# Packing Two Helices onto Molybdopterin Synthase

## The site and the starting design

The target is the bacterial molybdopterin synthase catalytic subunit, possibly one domain of it: MIKTKIQSEIFNIVDEMKEISGSKANGATVSFIGSVRDLKSENLKTLEIEHFPKMAEKVLNKTAQYAYKNWGLSQCIIIHRYGKLNVNDPIVLIITSSPHRKEAFKANEYIIDFLKTNAPFWKKENTEKRSYWVNQKD

The starting binder is a 94-residue minibinder: QKERIERILEKLERLAEKAESGGEERVANLIRMFIKVARNALKDDDSDDDEEDEEDIIDLVDDMLEDLIDAVKNDSPPILRELKQIRKFLKSLQ

Computed backbone of the complex, before any changes:
Amino acid sequence: MIKTKIQSEIFNIVDEMKEISGSKANGATVSFIGSVRDLKSENLKTLEIEHFPKMAEKVLNKTAQYAYKNWGLSQCIIIHRYGKLNVNDPIVLIITSSPHRKEAFKANEYIIDFLKTNAPFWKKENTEKRSYWVNQKD
Amino acid sequence: QKERIERILEKLERLAEKAESGGEERVANLIRMFIKVARNALKDDDSDDDEEDEEDIIDLVDDMLEDLIDAVKNDSPPILRELKQIRKFLKSLQ
């Protein structure tokens, strides 16, 4: 089972885990949550995320399909948010399930590393002093 | 067909340079992000020589151009005009 979703709303990890727990083949499940963190030097107030909707949908789906096949996953879930987020808000959820833990961990790490460099999301940081758009290349 | 898409990407690279020297860094960065995503999509299709895959690539790049046009439509009228011309050229390959 592969699920990819791009949404402004917060995701419910408990509900997503219930979809995973329905599989008898899952020996291991790994989840990663990326969140908005404070910028100590500038006191970040909000983070605004924009994206290319059609491009992002294809990148997430293709990444999930590749990881699913390459590590023999039983389930792969990728949910990425957009819009205006506060400090500590979750941004991205990645859940990978497989018969054994090694593949679940490797697939999860691959997905987040790939999205960090290739997903078409960009960020505007709003601090007490100013606002500016951050390049997502890095 | 991949060579024609690469020609479009070269046009977009020049457009990103034009946007950057004109002080439109956000627009330049968005165009470069498009180019990166499009090239990655082309690499993944190299393992399959089906002609249907080439038609799918043109449709994919057209969808991505729509996203890019929407993202910059309020930023730069000259850049937007050039993007629309590039999209029109892509559609003429169909």
């Amino acid at each position: 089972m592969i699920k990819t979703k791009i949404q402004s709303e917060i995701f419910n990890i408990v509900d997503e885990m219930k979809e995973i727990s329905g599989s008898k083949a899952n020996g291991a499940t790994v989840s990663f949550i990326g969140s908005v963190r404070d910028l100590k030097s500038e006191n970040l107030k909000t983070l605004e995320i924009e994206h290319f909707p059609k491009m992002a949908e294809k990148v997430l789906n293709k990444t999930a399909q590749y990881a699913y096949k390459n590590w023999g996953l039983s389930q792969c879930i990728i949910i990425h948010r957009y819009g205006k987020l506060n400090v500590n808000d979750p941004i991205v959820l990645i859940i990978t399930s497989s018969p054994h833990r090694k593949e679940a961990f490797k697939a999860n790490e691959y997905i987040i590393d790939f999205l960090k460099t290739n997903a078409p999301f960009w960020k505007k940081e709003n601090t007490e002093k100013r606002s500016y758009w951050v390049n997502q290349k890095d | 067909q991949k060579e024609r898409i690469e020609r479009i990407l070269e046009k977009l690279e020049r457009l990103a340079e034009k946007a950057e020297s004109g002080g439109e860094e956000r627009v330049a960065n968005l165009i470069r992000m498009f180019i990166k995503v499009a090239r990655n999509a082309l690499k993944d299709d190299d393992s399959d020589d089906d002609e249907e895959d080439e038609e799918d690539i043109i449709d994919l790049v057209d969808d991505m151009l729509e996203d890019l046009i929407d993202a910059v439509k309020n930023d730069s009228p000259p850049i937007l005009r050039e993007l629309k011309q590039i999209r029109k050229f892509l559609k003429s390959l169909q």

This enzyme takes part in making the molybdenum cofactor. The binding site on it is mixed in character. Phe52, Met55, Pro120, Trp122 and Trp133 offer nonpolar or aromatic surface, while Lys54, Lys58 and Lys62 bring positive charge and Glu50 brings negative charge. Polar groups around Thr117 and Asn118 complete the surface.

The binder meets this site with its helices 2 and 3. On helix 2, Arg26 pairs with Glu50, and Leu30, Met33, Phe34 and Val37 supply nonpolar contacts. On helix 3, Asp63, Glu66 and Asp67 face the lysines, while Leu60, Met64, Leu68 and Ala71 add nonpolar surface.

Every structure and verdict here is a prediction model's view of the interface, not a laboratory result. Each mutant is compared with the template, the best design so far, and replaces it only if it ranks higher.

## Around Phe52

The first substitution is L68F, on helix 3 of the binder. In the template, Leu68 rests against the target's Phe52. Phenylalanine keeps the position nonpolar but makes it larger and aromatic. The mutant is predicted to bind far worse, so the template stays unchanged. The model does not settle on a placement for Phe68, and therefore the contacts cannot explain the result.

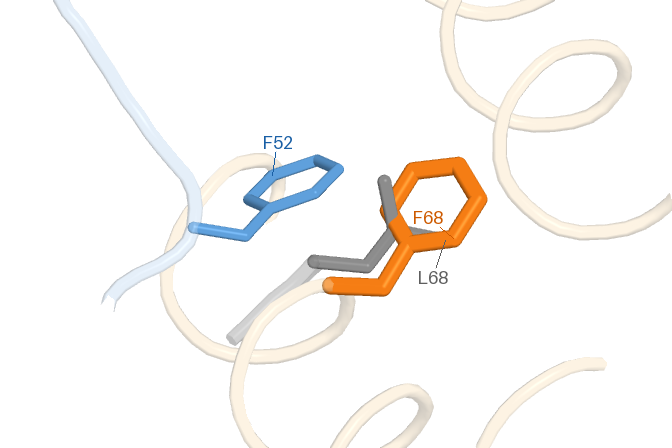
Close-up of L68F beside the target's Phe52, with the old side chain in gray, the new one in orange and target residues in blue. In every panel, a dashed line is a polar contact in that particular model; the text follows the consensus of the predictions, so the two can differ.

M33V shortens a nonpolar side chain on helix 2. The template's Met33 touches the target's Phe52, Pro120 and Trp122. This mutant underperforms in silico, and Met33 is kept. Val33 holds all three contacts and adds Gln136, so direct contacts do not account for the loss. Elsewhere, the binder's Arg32 comes close to the target's Lys137; repulsion between these like charges may contribute.

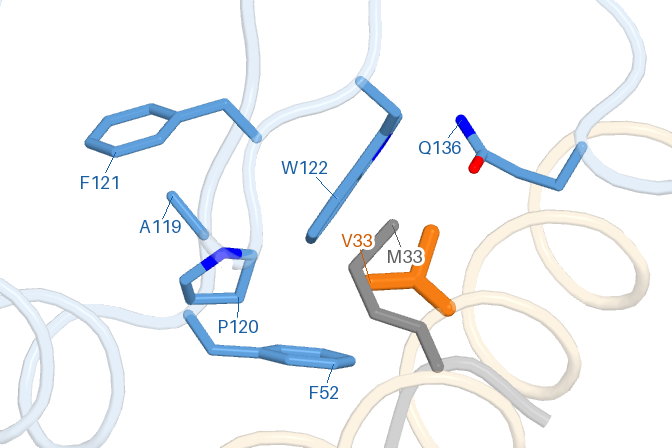
Close-up of M33V with the target's Phe52, Ala119, Pro120, Phe121, Trp122 and Gln136.

A71W puts a large aromatic side chain on helix 3 where a small Ala71 touches the target's Phe52. The modelled interface deteriorates, and the template is not replaced. Trp71 does reach Glu50, Phe52 and Trp122. Meanwhile, the binder's Leu30 and Met33 lose Phe52, and Phe34 loses Met55. The likely reason is size: the bulky newcomer seems to gain its contacts at its neighbours' expense.

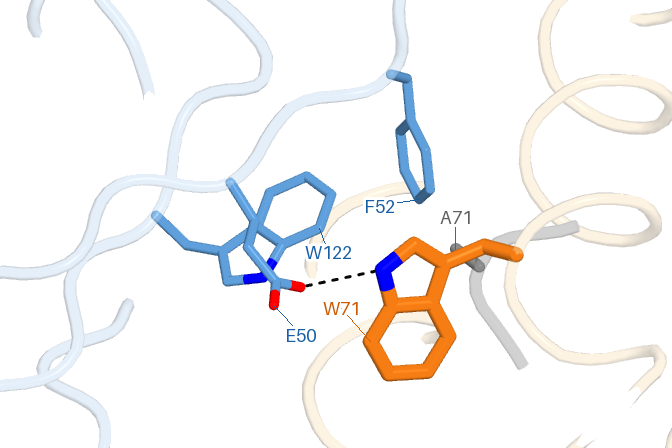
Close-up of A71W with the target's Glu50, Phe52 and Trp122.

## From Lys54 to Lys62

D67M replaces an acid on helix 3 with a nonpolar side chain. Asp67 lies against the target's Phe52, Pro53 and Lys54, and its side chain hydrogen-bonds to the backbone of Lys54 and Met55. Predicted affinity decreases sharply, and Asp67 remains in the template. No dependable position emerges for Met67. Methionine cannot replace the charge or the hydrogen bonding of aspartate, which probably matters beside a lysine and exposed backbone groups.

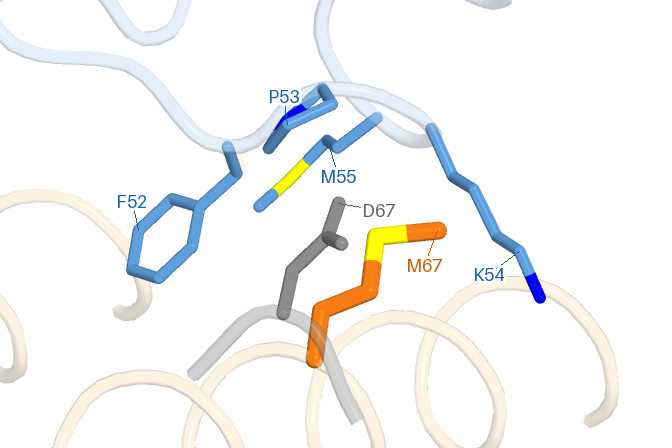
Close-up of D67M with the target's Phe52, Pro53, Lys54 and Met55.

F34I exchanges an aromatic side chain on helix 2 for a smaller, branched one. In the template, Phe34 contacts the target's Met55. The mutant is predicted to bind worse, and the template keeps Phe34. Ile34 has no reliably modelled placement. The loss of aromatic surface may be responsible, though no new contacts are available to test that idea.

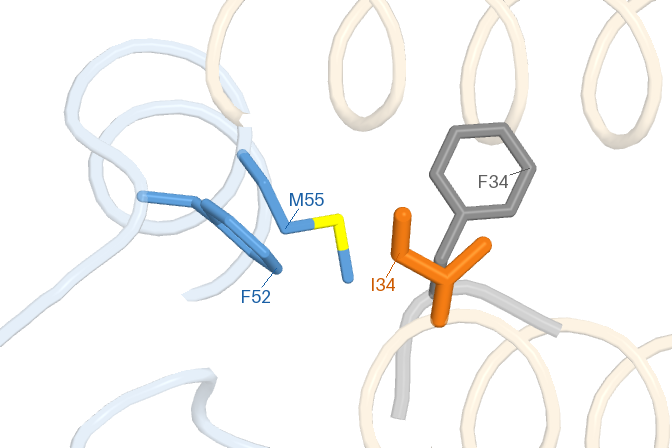
Close-up of F34I with the target's Phe52 and Met55.

D44S removes a negative charge farther along helix 2, where Asp44 forms a salt bridge with the target's Lys62. The predicted interaction is essentially unchanged, and the template stays as it is. Ser44 makes no lasting contact with the target. The salt bridge therefore appears to add little to the prediction, despite its sensible pairing of charges.

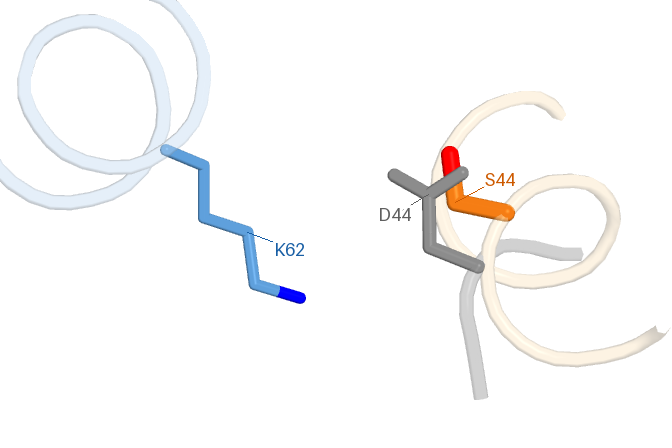
Close-up of D44S with the target's Lys62.

## Helices 2 and 3 together

The next mutant combines R26H + F34L + D63S + D67L. Arg26 pairs with the target's Glu50 and touches Trp133, while Phe34 touches Met55. Asp63 forms salt bridges with Lys54 and Lys58, and Asp67 makes the contacts already described. The combination greatly underperforms in silico and is not carried forward. None of the four new side chains can be placed with confidence. Losing two acids beside target lysines is a plausible contributor, but the four effects cannot be separated.

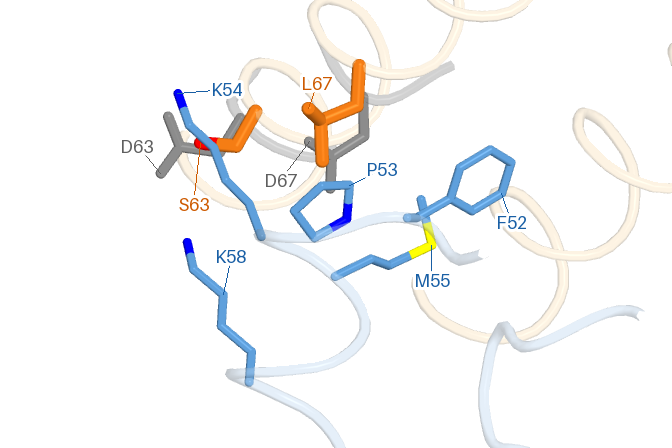
Close-up of D67L and D63S laid onto the earlier design's pose, with the target's Phe52, Pro53, Lys54, Met55 and Lys58.

M33G + K36H + D44N + D67A again changes both helices. Besides the roles of Met33, Asp44 and Asp67 seen above, the side chain of Lys36 hydrogen-bonds to the backbone of the target's Thr117. The modelled interface becomes much worse, so all four original residues remain. The model gives no trustworthy placement for the replacements. Glycine and alanine remove most of the side chain at positions 33 and 67, which may weaken contact there, but no single substitution can be blamed.

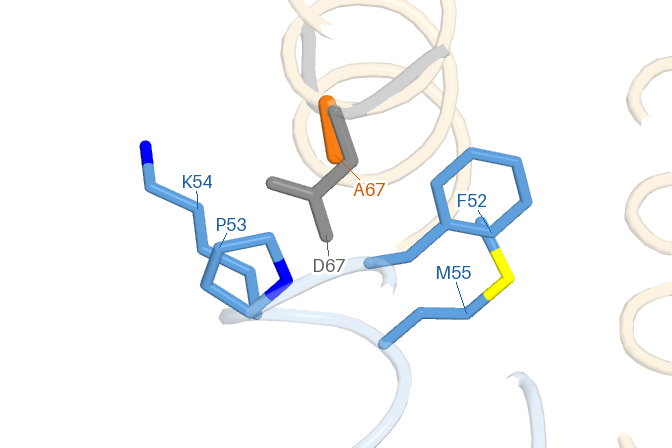
Close-up of D67A laid onto the earlier design's pose, with the target's Phe52, Pro53, Lys54 and Met55.

N29V + V37E + A41F + D44V falls entirely on helix 2. Asn29 has only slight contact with the target's Asn135, and Ala41 only slight contact with Lys62. Val37 lies against Met55, and Asp44 pairs with Lys62. This mutant is predicted to bind worse, and the template is retained. The pose shifts: Val29 reaches Trp133, Glu37 touches Met55, Asn118 and Pro120, and Phe41 meets Met55 and Val59, while Val44 keeps only a weak contact with Lys62. The binder's Met33 loses Phe52 and Pro120, and Phe34 moves from Met55 to Phe52. Placing a charged Glu37 against nonpolar Met55 and Pro120 is probably unfavorable, although the other changes may matter as much.

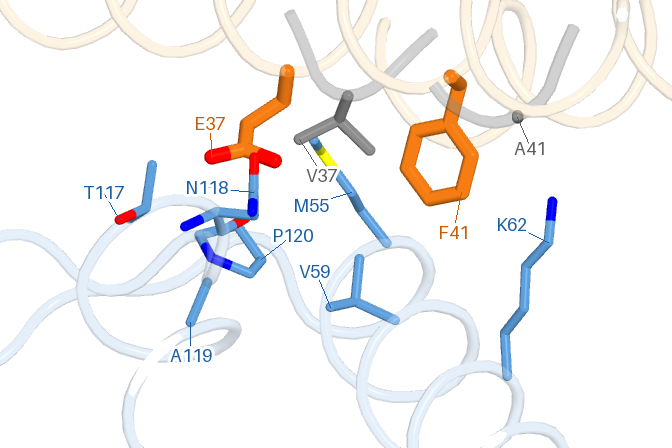
Close-up of V37E and A41F with the target's Met55, Val59, Lys62, Thr117, Asn118, Ala119 and Pro120.

N29A + M33V + N40K + P78K spreads its changes more widely. Asn29 and Met33 have the contacts described above, Asn40 hydrogen-bonds to the target's Asn118, and Pro78 on helix 4 has no steady contact. The modelled interaction gets weaker, and none of the changes is kept. Ala29 and Lys78 make no steady contacts. Val33 retains only Trp122, and Lys40 packs against Asn118 without the listed hydrogen bond. Phe34 again moves from Met55 to Phe52, while Ala71 loses Phe52. Reduced nonpolar contact at position 33 may contribute, but the combination does not isolate it.

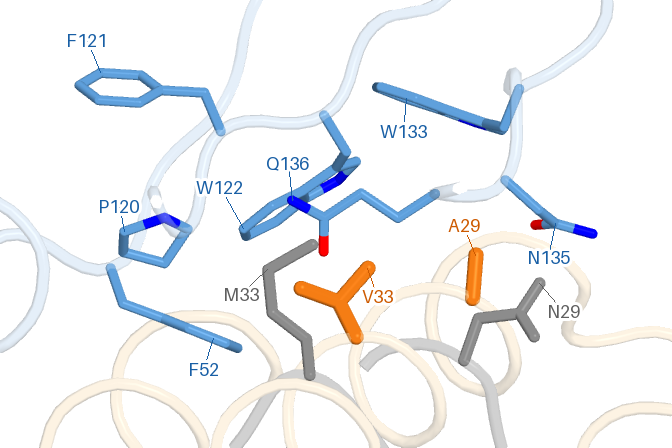
Close-up of M33V and N29A with the target's Phe52, Pro120, Phe121, Trp122, Trp133, Asn135 and Gln136.

N29Q + V37A + D63N + L68K trims Val37, removes the charge of Asp63 and puts a charge in place of Leu68. In the template, these three residues meet Met55, the Lys54 and Lys58 pair, and Phe52, respectively; Asn29 contributes little. Predicted affinity falls dramatically, and the template survives intact. The new side chains have no well-defined positions. A lysine facing nonpolar Phe52 is a poor chemical match and may be part of the problem, but its share is unknown.

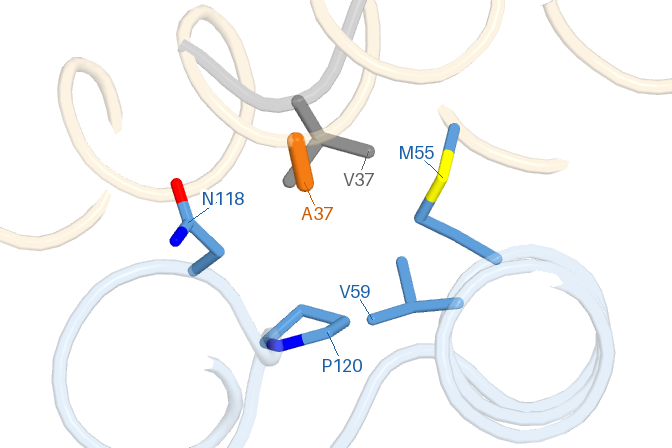
Close-up of V37A with the target's Met55, Val59, Asn118 and Pro120.

## The tryptophan face and Lys62

N29V + L30M + M33V + D56E alters three neighbouring positions on helix 2 and one on helix 3. Asn29 barely meets Asn135, Leu30 touches Phe52 and Trp122, and Met33 touches Phe52, Pro120 and Trp122. Asp56 has no steady contact. The mutant is predicted to bind better and becomes the template, carrying all four substitutions.

The pose shifts again. Val29, Met30 and Val33 now all touch the target's Trp122; Met30 also meets Phe52, and Val33 meets Pro120 and Gln136. Glu56 forms a salt bridge with Lys62. The binder's Phe34 trades Met55 for Phe52, Leu60 gains Met55, and Ala71 loses Phe52. More nonpolar contact with Trp122 may help, but the credit belongs to the group. M33V alone does worse on the earlier template, so its value seems to depend on its surroundings.

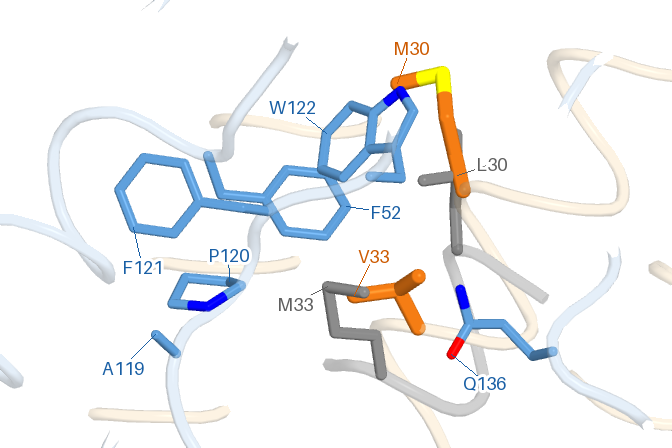
Close-up of M33V and L30M with the target's Phe52, Ala119, Pro120, Phe121, Trp122 and Gln136.

## Lys54, Lys58 and Phe52 along helix 3

D63I swaps an acid for a nonpolar side chain. In the new template, Asp63 touches the target's Lys54 and Lys58 and forms a salt bridge with Lys58. The mutant outperforms the template in silico, so Ile63 is carried forward. It packs against Lys54, Met55 and Lys58. Its nonpolar surface probably suits Met55 and the carbon-rich parts of the lysine side chains, enough to offset the lost salt bridge.

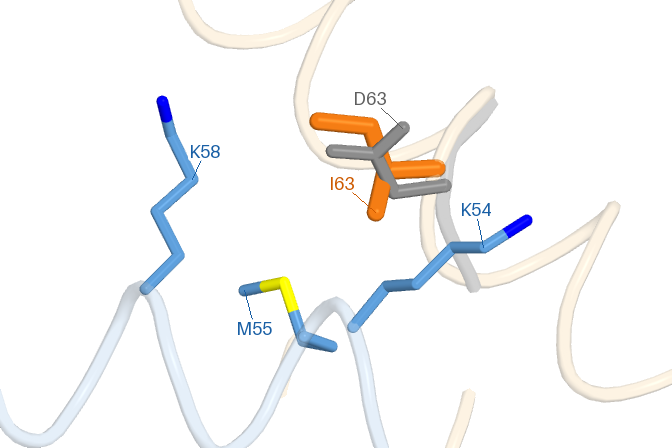
Close-up of D63I with the target's Lys54, Met55 and Lys58.

L60M + M64L + D67E + L68F makes four fairly conservative changes to helix 3. Leu60 touches Met55 and Lys58, Met64 touches Phe52 and Met55, and Leu68 touches Phe52. Asp67 retains its packing and its hydrogen bonds to backbone. The result is about level with the template, which is not replaced. Leu64, Glu67 and Phe68 preserve the listed contacts, whereas Met60 loses Lys58. Elsewhere, Asn40 gains packing on Asn118, while Phe34 loses Phe52 and Ile63 loses Lys54. Glu67 keeps the negative charge, which may explain why its contacts persist.

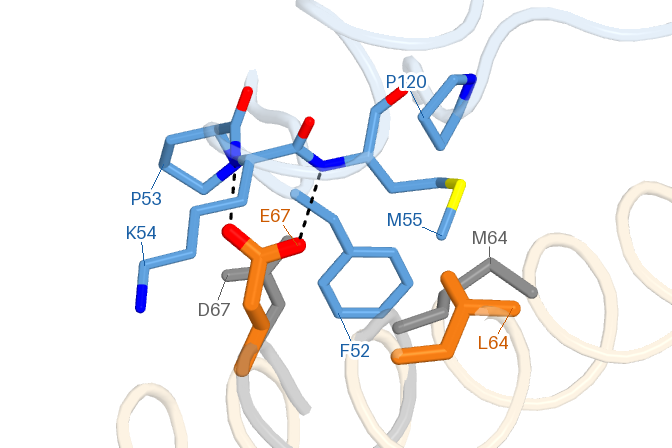
Close-up of D67E and M64L with the target's Phe52, Pro53, Lys54, Met55 and Pro120.

L68F now appears alone on the improved template, where Leu68 still touches Phe52. This time the modelled interface improves, and Phe68 joins the template. It contacts Phe52 just as Leu68 does, while Leu60 gives up Lys58. The larger aromatic side chain may suit aromatic Phe52 in this pose. The same substitution fares far worse on the starting design, so the benefit evidently depends on context.

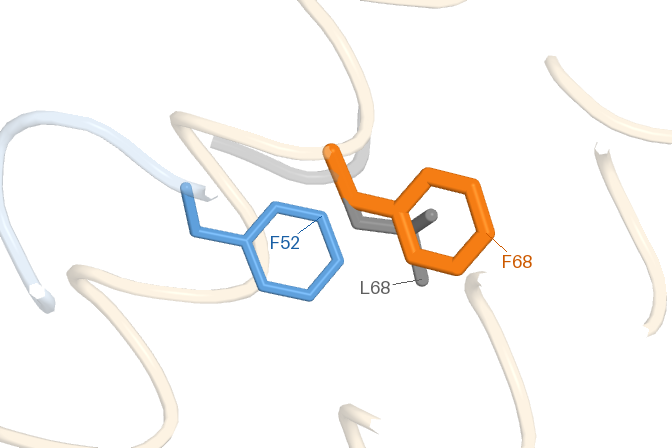
Close-up of L68F with the target's Phe52.

## Trp133 and the backbone at Lys54

V29Y enlarges a nonpolar side chain on helix 2 and adds a polar hydroxyl group. Val29 touches the target's Trp122 and Trp133. The mutant is predicted to bind worse, and Val29 stays. Tyr29 keeps Trp133 and gains Val134 and Asn135, but gives up Trp122. Val33 also loses Gln136, although Leu60 regains Lys58. The larger side chain seems to exchange contact with Trp122 for contact with the neighbouring loop.

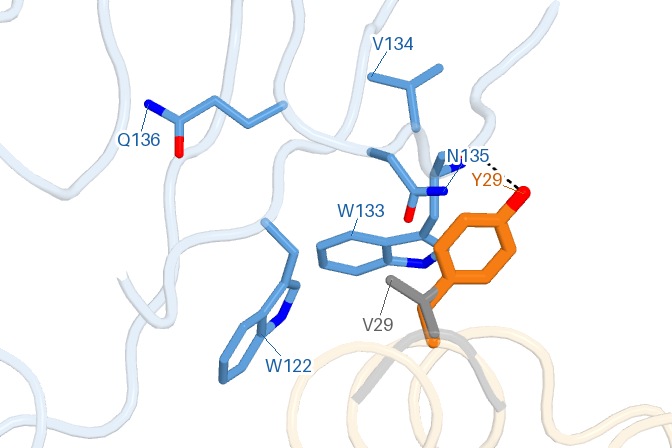
Close-up of V29Y with the target's Trp122, Trp133, Val134, Asn135 and Gln136.

D67S replaces the acid with a small, uncharged polar residue. Asp67 still touches Phe52, Pro53 and Lys54 and hydrogen-bonds to the backbone of Lys54 and Met55. The modelled interaction gets much weaker, and the template keeps Asp67. Ser67 touches only Phe52. Polarity alone appears insufficient here; the missing charge and smaller size probably both count.

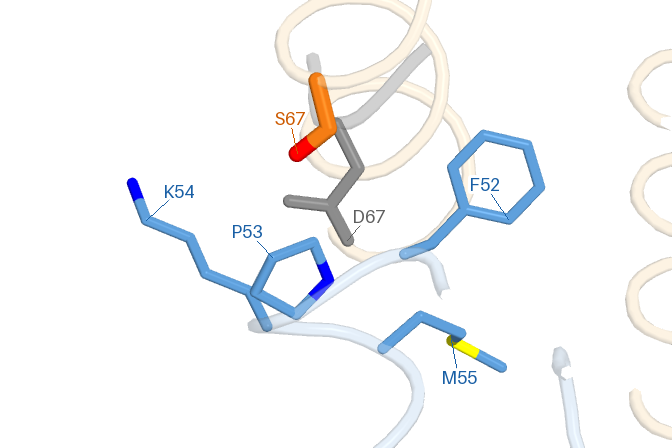
Close-up of D67S with the target's Phe52, Pro53, Lys54 and Met55.

## The final design

The best design carries N29V + L30M + M33V + D56E + D63I + L68F: QKERIERILEKLERLAEKAESGGEERVAVMIRVFIKVARNALKDDDSDDDEEDEEEIIDLVDIMLEDFIDAVKNDSPPILRELKQIRKFLKSLQ

It is predicted to bind far better than the starting design, with a confidently modelled interface. Not every contact seen along the way persists: the Glu56 salt bridge with Lys62 is absent from the final set of contacts.

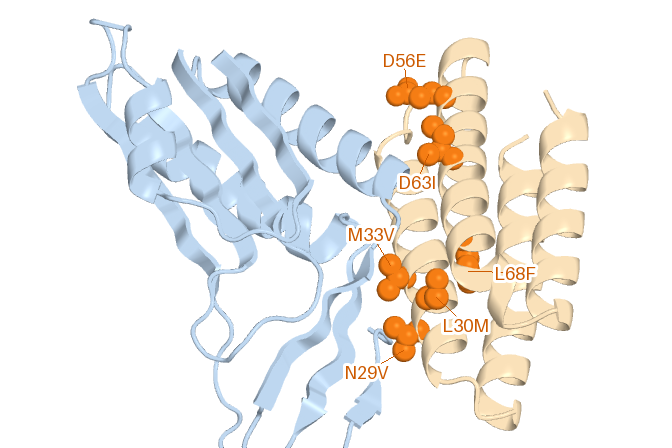
The whole final complex, with the target in pale blue, the binder in pale orange and the side chains that differ from the start as orange spheres.

## What this target wants from a binder

The predictions favor an acid at binder position 67, next to Lys54 and the backbone of Lys54 and Met55. Methionine and serine each fare far worse alone, and the groups containing leucine or alanine also fail. Glutamate keeps the contacts, but is tested only within a group.

Opposite Trp122, Trp133, Phe52 and Pro120, the favored helix 2 surface is nonpolar: valine at 29, methionine at 30 and valine at 33. These choices succeed together, not as proven individual gains. Tyrosine at 29 is worse, and valine at 33 is worse alone on the starting design. Phenylalanine is favored over isoleucine at 34. At 37, valine is the safer choice, since alanine and glutamate appear only in losing groups.

On helix 3, isoleucine at 63 suits Lys54 and Lys58 in the improved pose, and phenylalanine at 68 suits Phe52 there, but not in the starting pose. Position 71 is better left small than filled with tryptophan.

Around this core, Arg26 matches Glu50, Glu66 matches Lys54, and Lys36 and Asn40 hydrogen-bond to backbone near Thr117. These are sensible features to keep, though no single substitution tests them. A salt bridge is not automatically valuable: losing the one from Asp44 to Lys62 changes little. The broader advice is to protect Asp67, build nonpolar contact around the aromatic residues, and retest a substitution when the pose changes.